Mutations in an antibody Fv against an Ada DNA repair metal-binding domain-containing protein

The target is an Ada DNA repair metal-binding domain-containing protein from Alphaproteobacteria, possibly a single domain of it.

Target sequence: MLPEADELYASLALRDGRFDGLAFVCVATTGIFCKMTCPARTPLRRNAAFRTTAAECRAAGFRACKRCRPV

Starting Fv, numbered sequentially along each chain: VH: EVQLVESGGGLVQPGGSLRLSCVASGLTFDSGMMSWVRQAPGKGLEWVSAITADGSFIYYSDSVKGRFTISRDSSMNTLYLQMDSLRVEDTAVYFCARNAFDDDDGYSDSEYLIAYWGQGTLVTVSS VL: QSVVTQPPSVSAAPGQKVTISCSGGSFNSDRYYVSWYQQLPGTAPKLLIYDNNKRPSGIPDRFSGSKSGTSATLDITGLQTGDEADYYCGTDDENIPGIVFGGGTKLTVL

A model of the two together, with the target as the first chain:
Amino acid sequence: MLPEADELYASLALRDGRFDGLAFVCVATTGIFCKMTCPARTPLRRNAAFRTTAAECRAAGFRACKRCRPV
Amino acid sequence: EVQLVESGGGLVQPGGSLRLSCVASGLTFDSGMMSWVRQAPGKGLEWVSAITADGSFIYYSDSVKGRFTISRDSSMNTLYLQMDSLRVEDTAVYFCARNAFDDDDGYSDSEYLIAYWGQGTLVTVSS
Amino acid sequence: QSVVTQPPSVSAAPGQKVTISCSGGSFNSDRYYVSWYQQLPGTAPKLLIYDNNKRPSGIPDRFSGSKSGTSATLDITGLQTGDEADYYCGTDDENIPGIVFGGGTKLTVL
């Protein structure tokens, strides 16, 4: 079970790797999903949602990040 | 070639309504966020509204919130802006905008970048 | 609402260099990218620079951007009369759910 989105966002912002492979960030504005350790700029909190698998992100209409290549 | 073609502008009295349309071609419509940006005559650019590719998030500037409604129709590759309770200060050229690049032109993870612009449609609100 | 400031106008002769500045309180964070847009007279804007300093396909390298401290700049070298236009910077903002534009800078090539 994933923690609340605020904790996931804090981990993403730090790039601390705690949830790498366990969660993915889906950025509503760009339509891109990324690894929690993606080197790209941290999205604004209000535009970030989190899902547990790449398959869930794709089912929600997000495409894979070309920088971190989560799949 | 990406093309965004706006229509539906015109002259309307204060308190009236207009619906703008923007037909997109040359891009994958469902793969990116779409926006409206306006420019009053002789003035600068002002962001108005945006809608994500799947419609799950919708954003409005404070100046139009409660009066304007953005929507998209994937079957028609069309973005809409329903403008109600129009005011004189809404007079502007309204540009359709696409926030994400098509893959060939560039790549950005910036959330509010405007990669492509339409040519605009003029809305005049005058009593 | 965040304020993004640009000089209202700049001018220079053909062949010269100009620098157009863009500043705001949020610019000192790596989180906030700056983009630049060119609007030729009577036309729609087009993207010149994204992610502070990147050029989309088709934009010549005499257009360049940078961001440092609380400001960003657009540099245009080898000025041509066809560069006469309005130039806008745009950025993300923590408190605005959309792009925030600067007020625009009119470039005159004399």

All structures and binding effects here are model predictions, and experiments could show something different.

The first mutant combines VL Asp30 to Asn in CDR-L1 with VL Glu94 to Phe in CDR-L3. Neither old residue has assignable contacts, because the starting Fv cannot be placed reliably on the target. The mutant comes out behind the parent sequence in the prediction. Removing these two negative charges leaves the placement uncertain.

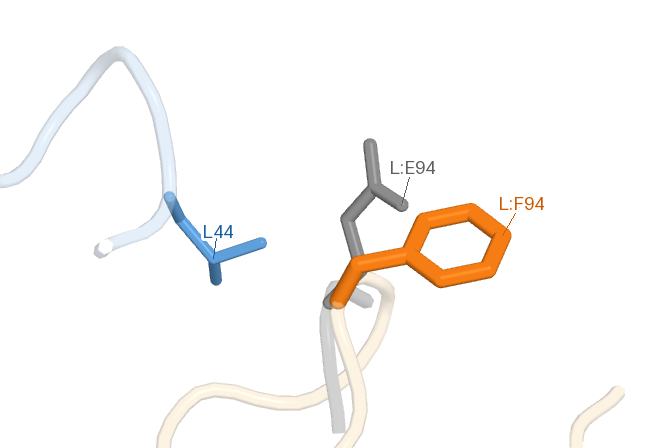
VL Glu94 to Phe near target Leu44, with the old binder overlaid on the new pose; in close-ups the old side chain is gray, the new one orange and target residues blue. Throughout, dashed lines are the polar contacts of just the one model drawn; a bond that most other predictions lack is treated as absent in the text.

VH Tyr59 to Thr replaces a CDR-H2 aromatic residue, whose partners are undefined, with a short polar one. In the prediction, this mutant comes out behind. It has no dependable binding mode from which to read a reason.

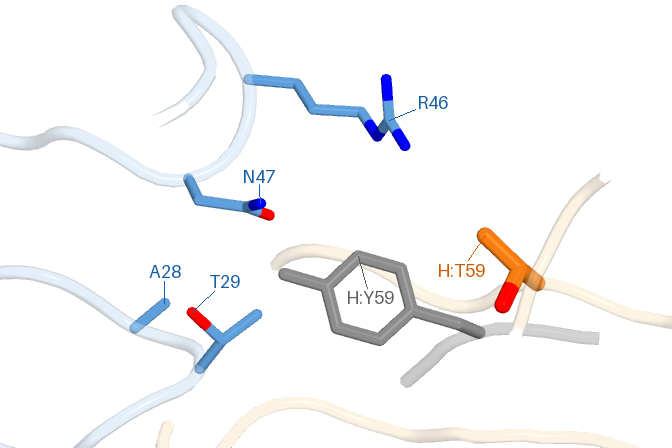
VH Tyr59 to Thr, with target Ala28, Thr29, Arg46 and Asn47.

VH Ser31 to Asp and VH Asp103 to Ser, again at sites without established contacts, move a negative charge from CDR-H3 to CDR-H1. The pair comes out behind in the prediction, and its position on the target is unresolved.

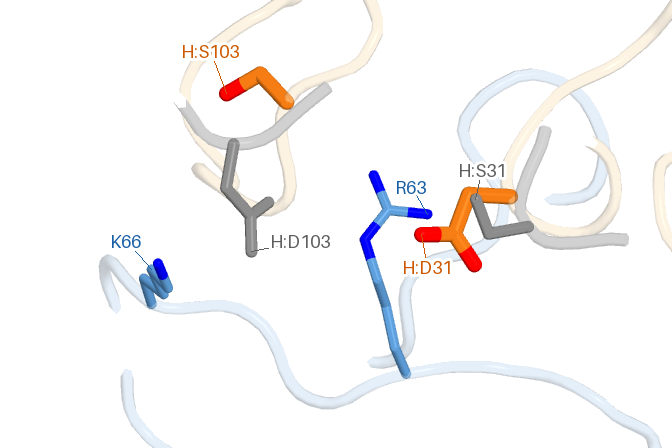
VH Ser31 to Asp and VH Asp103 to Ser, with target Arg63 and Lys66.

VH Glu111 to Ile in CDR-H3 and VL Arg31 to Tyr in CDR-L1 replace two charged residues that have no known partners. The prediction puts this mutant behind the parent sequence. The added hydrophobic surface brings no settled interface.

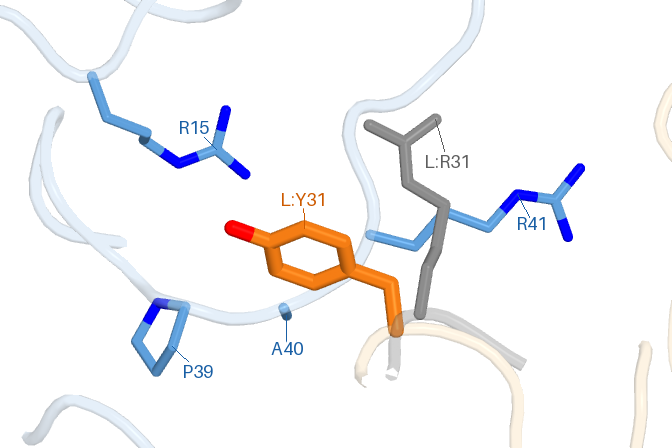
VL Arg31 to Tyr, with target Arg15, Pro39, Ala40 and Arg41 and the old binder overlaid on the new pose.

VH Tyr107 to Asp and VH Tyr112 to Asp turn two CDR-H3 aromatics of undefined role into acids. Together they come out behind in the prediction. Although the target is rich in arginine, the extra negative charge yields no reliable pose.

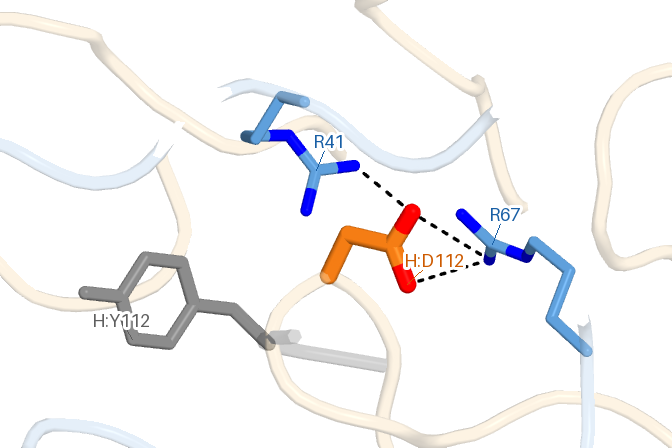
VH Tyr112 to Asp, with target Arg41 and Arg67 and the old binder overlaid on the new pose.

VH Tyr107 to Phe removes a hydroxyl, while VL Arg31 to Asn removes a positive charge; the old contacts of both are unknown. This mutant falls behind in the prediction. Its docking is also uncertain, so no structural cause can be assigned.

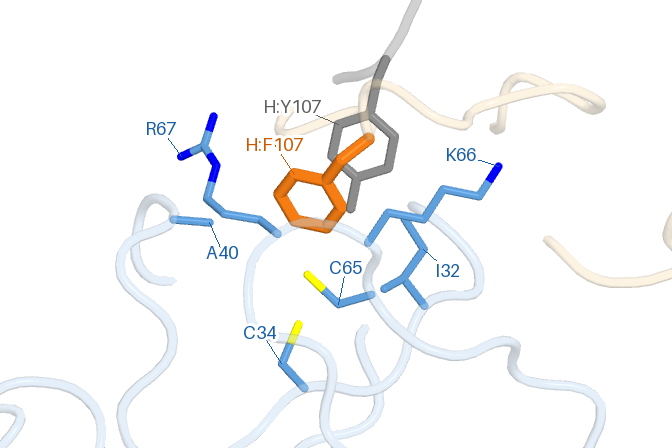
VH Tyr107 to Phe, with target Ile32, Cys34, Ala40, Cys65, Lys66 and Arg67.

VH Thr52 to Val in CDR-H2 is paired with VH Tyr112 to Met in CDR-H3, both at sites without defined contacts. The mutant comes out ahead in the prediction, and both mutations enter the parent sequence. The Fv now has a credible pose, in which VH Val52 packs against target Ala28 and VH Met112 grazes target Thr29. Valine has a methyl in place of threonine's hydroxyl, which plausibly suits a nonpolar neighbor, and flexible methionine may fit more easily than a ring. Their contributions cannot be separated.

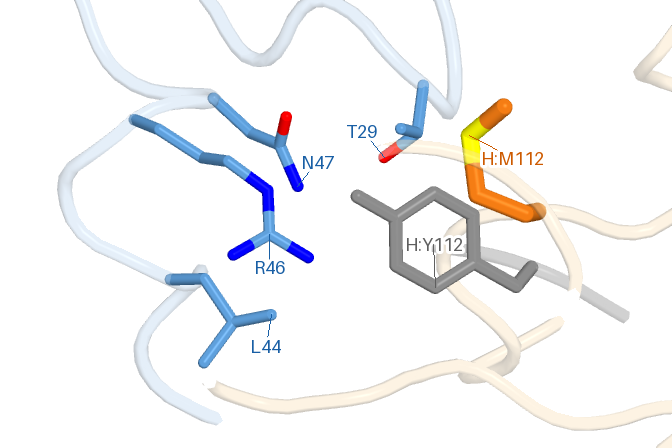
VH Tyr112 to Met, with target Thr29, Leu44, Arg46 and Asn47.

The next mutant carries VH Tyr59 to Pro and VH Asp103 to Thr. In the parent sequence, VH Tyr59 hydrogen-bonds to target Asn47 and the backbone of target Arg46, while VH Asp103 only brushes target Arg63. The prediction places the mutant far behind, and the defined pose disappears. Proline cannot make the tyrosine's bonds and may distort CDR-H2, although the second mutation could also contribute.

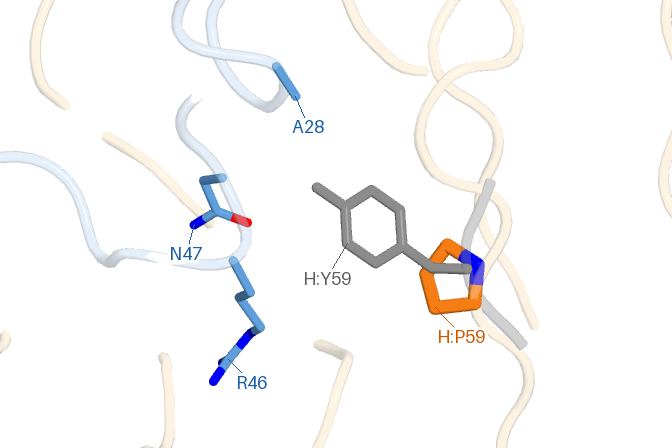
VH Tyr59 to Pro, with target Ala28, Arg46 and Asn47.

VH Tyr59 to Leu changes the same hydrogen-bonding residue on its own. This mutant comes out far behind in the prediction, again without a trustworthy pose. Hydrophobic bulk alone appears insufficient. As threonine and proline also appear in mutants that trail, the site probably needs tyrosine's combination of ring, reach and hydroxyl.

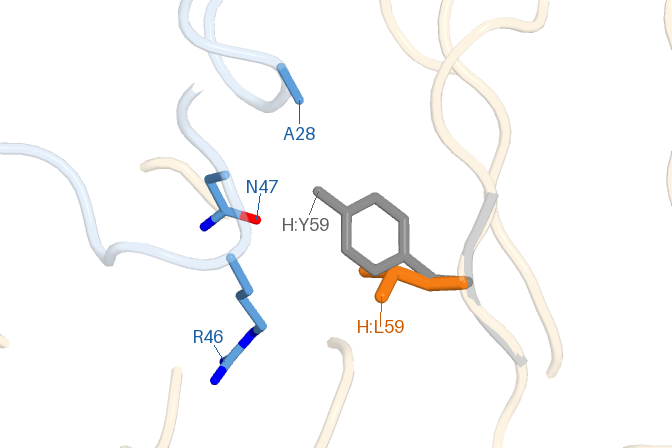
VH Tyr59 to Leu, overlaid on the earlier design's pose, with target Ala28, Arg46 and Asn47.

VH Ser110 to His enlarges a CDR-H3 residue that has no persistent contact with the target. In the prediction it comes out far ahead, and it becomes part of the parent sequence. VH His110 packs against target Val27, Thr30 and Ile32, hydrogen-bonds to Thr30, and makes backbone hydrogen bonds with target Thr29 and Arg41. Nearby, VH Asp104 gains contacts with target Ile32 and Arg63, and VH Asp105 pairs its backbone with that of target Lys66. The polar ring probably fills a partly hydrophobic space that serine leaves empty, seating the loop. This seems to outweigh the loss of VH Glu111's hydrogen bonds to target Thr29 and Asn47, and of VH Ser31's packing against target Gly61.

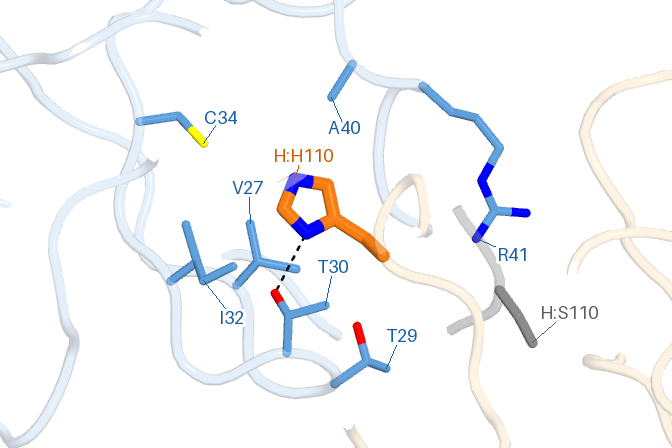
VH Ser110 to His, with target Val27, Thr29, Thr30, Ile32, Cys34, Ala40 and Arg41 and the old binder overlaid on the new pose.

VH Ser56 to Ala in CDR-H2 is combined with VH Tyr107 to Phe. The serine lightly contacts target Arg51 and Phe62, and the tyrosine rests against target Arg67. This combination comes out far behind in the prediction. VH Ala56 packs against Phe62, but VH Phe107 leaves Arg67 and only skims target Thr30 and Ile32. VH Ala100 and Asp104 lose their packing on those two residues, and VH Asp54 loses a salt bridge to Arg51. A shifted CDR-H3 may cost more than the new contacts return.

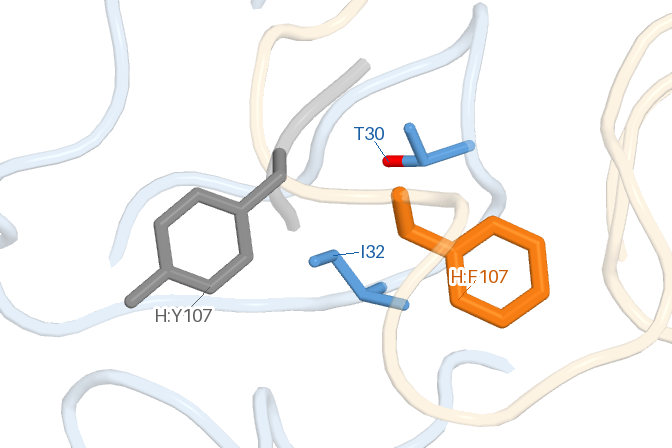
VH Tyr107 to Phe, with target Thr30 and Ile32 and the old binder overlaid on the new pose.

VH Asp30 to Ser, at a CDR-H1 residue in marginal contact with target Gly61, accompanies VH Tyr107 to Phe, at the residue lying against target Arg67. The mutant ends up behind in the prediction. VH Ser30 keeps the marginal contact, whereas VH Phe107 now only grazes Arg67. CDR-H2 gains packing on target Gly61 and Phe62, but VH Asp104 again loses target Ile32, suggesting a less well seated CDR-H3.

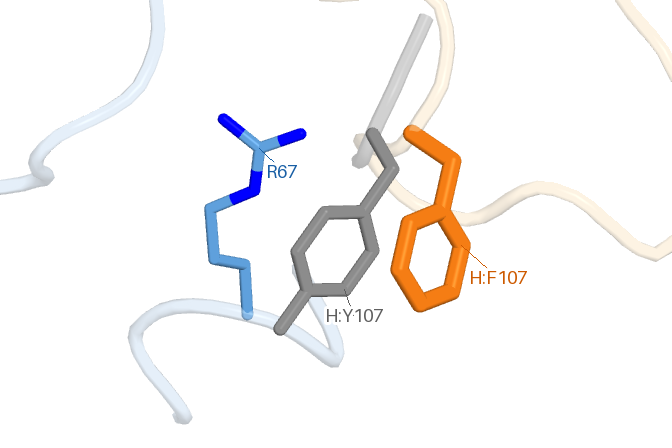
VH Tyr107 to Phe, with target Arg67.

VH Ala53 to Gly trims a CDR-H2 residue that brushes target Gly61, and VH Tyr107 to Phe again alters the partner of target Arg67. The prediction has this pair behind the parent sequence. VH Gly53 lightly touches target Ala60 and Gly61, and VH Phe107 retains its packing on Arg67, so that contact cannot explain the result. VH Asp104 once more loses target Ile32, VL Asp92 loses a salt bridge to target Arg41, and VH Arg98 approaches the like-charged target Arg63. The tyrosine hydroxyl may help position CDR-H3, though its removal is never tested alone.

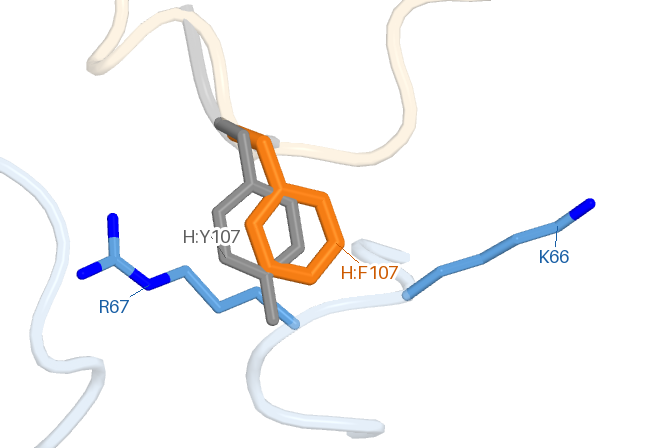
VH Tyr107 to Phe, with target Lys66 and Arg67.

VH Asp30 to Ser and VH Ser56 to Ala are next made together. The aspartate sits at the edge of target Gly61, and the serine just reaches target Arg51 and Phe62. This mutant comes out ahead in the prediction, and both mutations are carried forward. VH Ser30 has no lasting contact, but its neighbor VH Phe29 now packs against target Gly31, Gly61 and Arg63, while VH Ala56 packs against Phe62. These nonpolar contacts appear to compensate for VH Asp54 losing target Arg51 and Ala60. Each mutation trails when paired with VH Phe107, which points to the phenylalanine as the likely liability in those mutants.

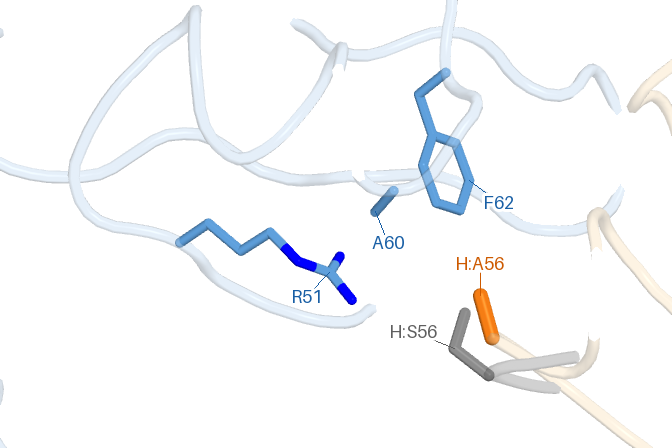
VH Ser56 to Ala, with target Arg51, Ala60 and Phe62.

VL Asp92 to Asn neutralizes a CDR-L3 residue that packs against target Leu44 and forms a salt bridge with target Arg46. It comes out far behind in the prediction. VL Asn92 loses the bridge and keeps only slight contact with Leu44, and VH Phe29, Ala100 and Phe101 each lose a contact as well. Since the two side chains are similar in shape, the charge probably helps orient the whole Fv.

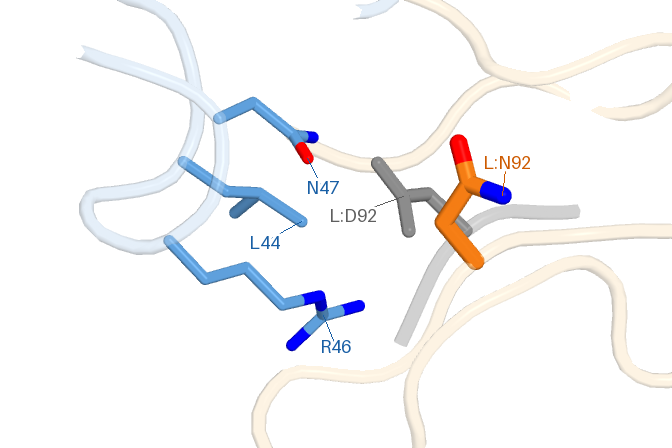
VL Asp92 to Asn, with target Leu44, Arg46 and Asn47.

VH Ala53 to Leu and VH Ala100 to Leu enlarge two small residues. The first brushes target Ala60 and Gly61, and the second, in CDR-H3, packs against target Thr30. In the prediction, the mutant lands far behind. VH Leu53 has no stable contact, VH Leu100 only grazes target Thr30 and Arg63, and VH Phe29 loses its packing. One or both leucines may be too bulky to let the surfaces meet closely.

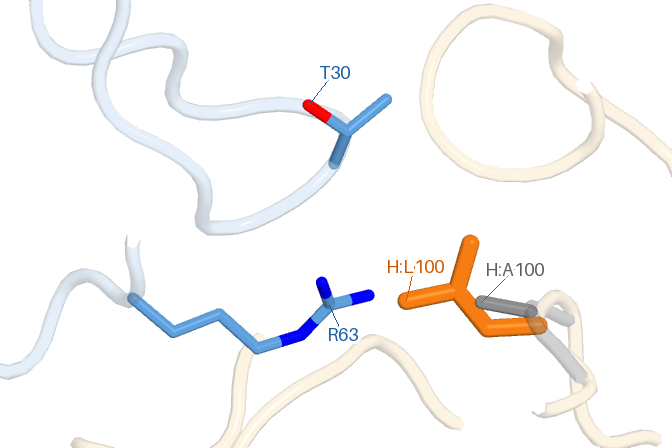
VH Ala100 to Leu, with target Thr30 and Arg63 and the old binder overlaid on the new pose.

The best design overall carries VH Asp30 to Ser, Thr52 to Val, Ser56 to Ala, Ser110 to His and Tyr112 to Met, with VL unchanged. It comes out far ahead of the starting Fv in the prediction and has a well-defined modelled interface.

Final sequence: VH: EVQLVESGGGLVQPGGSLRLSCVASGLTFSSGMMSWVRQAPGKGLEWVSAIVADGAFIYYSDSVKGRFTISRDSSMNTLYLQMDSLRVEDTAVYFCARNAFDDDDGYSDHEMLIAYWGQGTLVTVSS VL: QSVVTQPPSVSAAPGQKVTISCSGGSFNSDRYYVSWYQQLPGTAPKLLIYDNNKRPSGIPDRFSGSKSGTSATLDITGLQTGDEADYYCGTDDENIPGIVFGGGTKLTVL

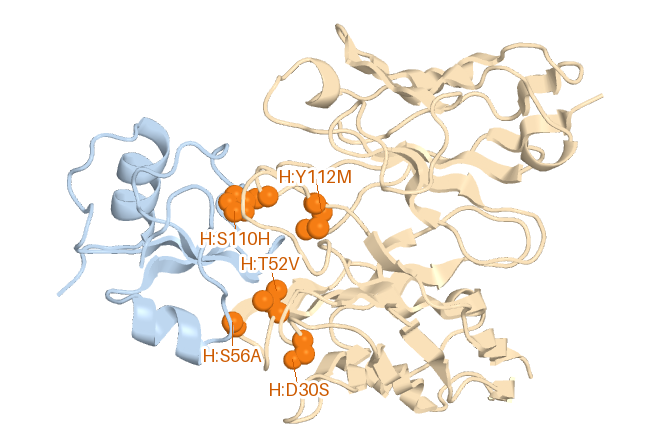
The whole final complex, with the target in pale blue, the binder in pale orange and side chains that differ from the start as orange spheres.

The predictions favor a binder that covers target residues 27 to 32 closely, with a polar ring such as histidine at VH 110 against Val27, Thr30 and Ile32. Around target Ala28, Thr29, Gly61 and Phe62, they favor nonpolar packing from VH Phe29, Met33, Val52, Ala56, Phe57 and Met112, although these residues are not tested individually. The target loop holding Arg46 and Asn47 calls for a hydrogen-bonding tyrosine at VH 59 and a negative charge at VL 92. In the modelled complex, CDR-H3 also makes backbone hydrogen bonds with target Arg63 and Lys66, and VH Asp109 forms salt bridges with target Arg41 and Arg67.

The predictions argue against replacing VH Tyr59, neutralizing VL Asp92, or enlarging VH Ala53 and Ala100 together. Less directly, they favor keeping tyrosine over phenylalanine at VH 107, beside target Arg67.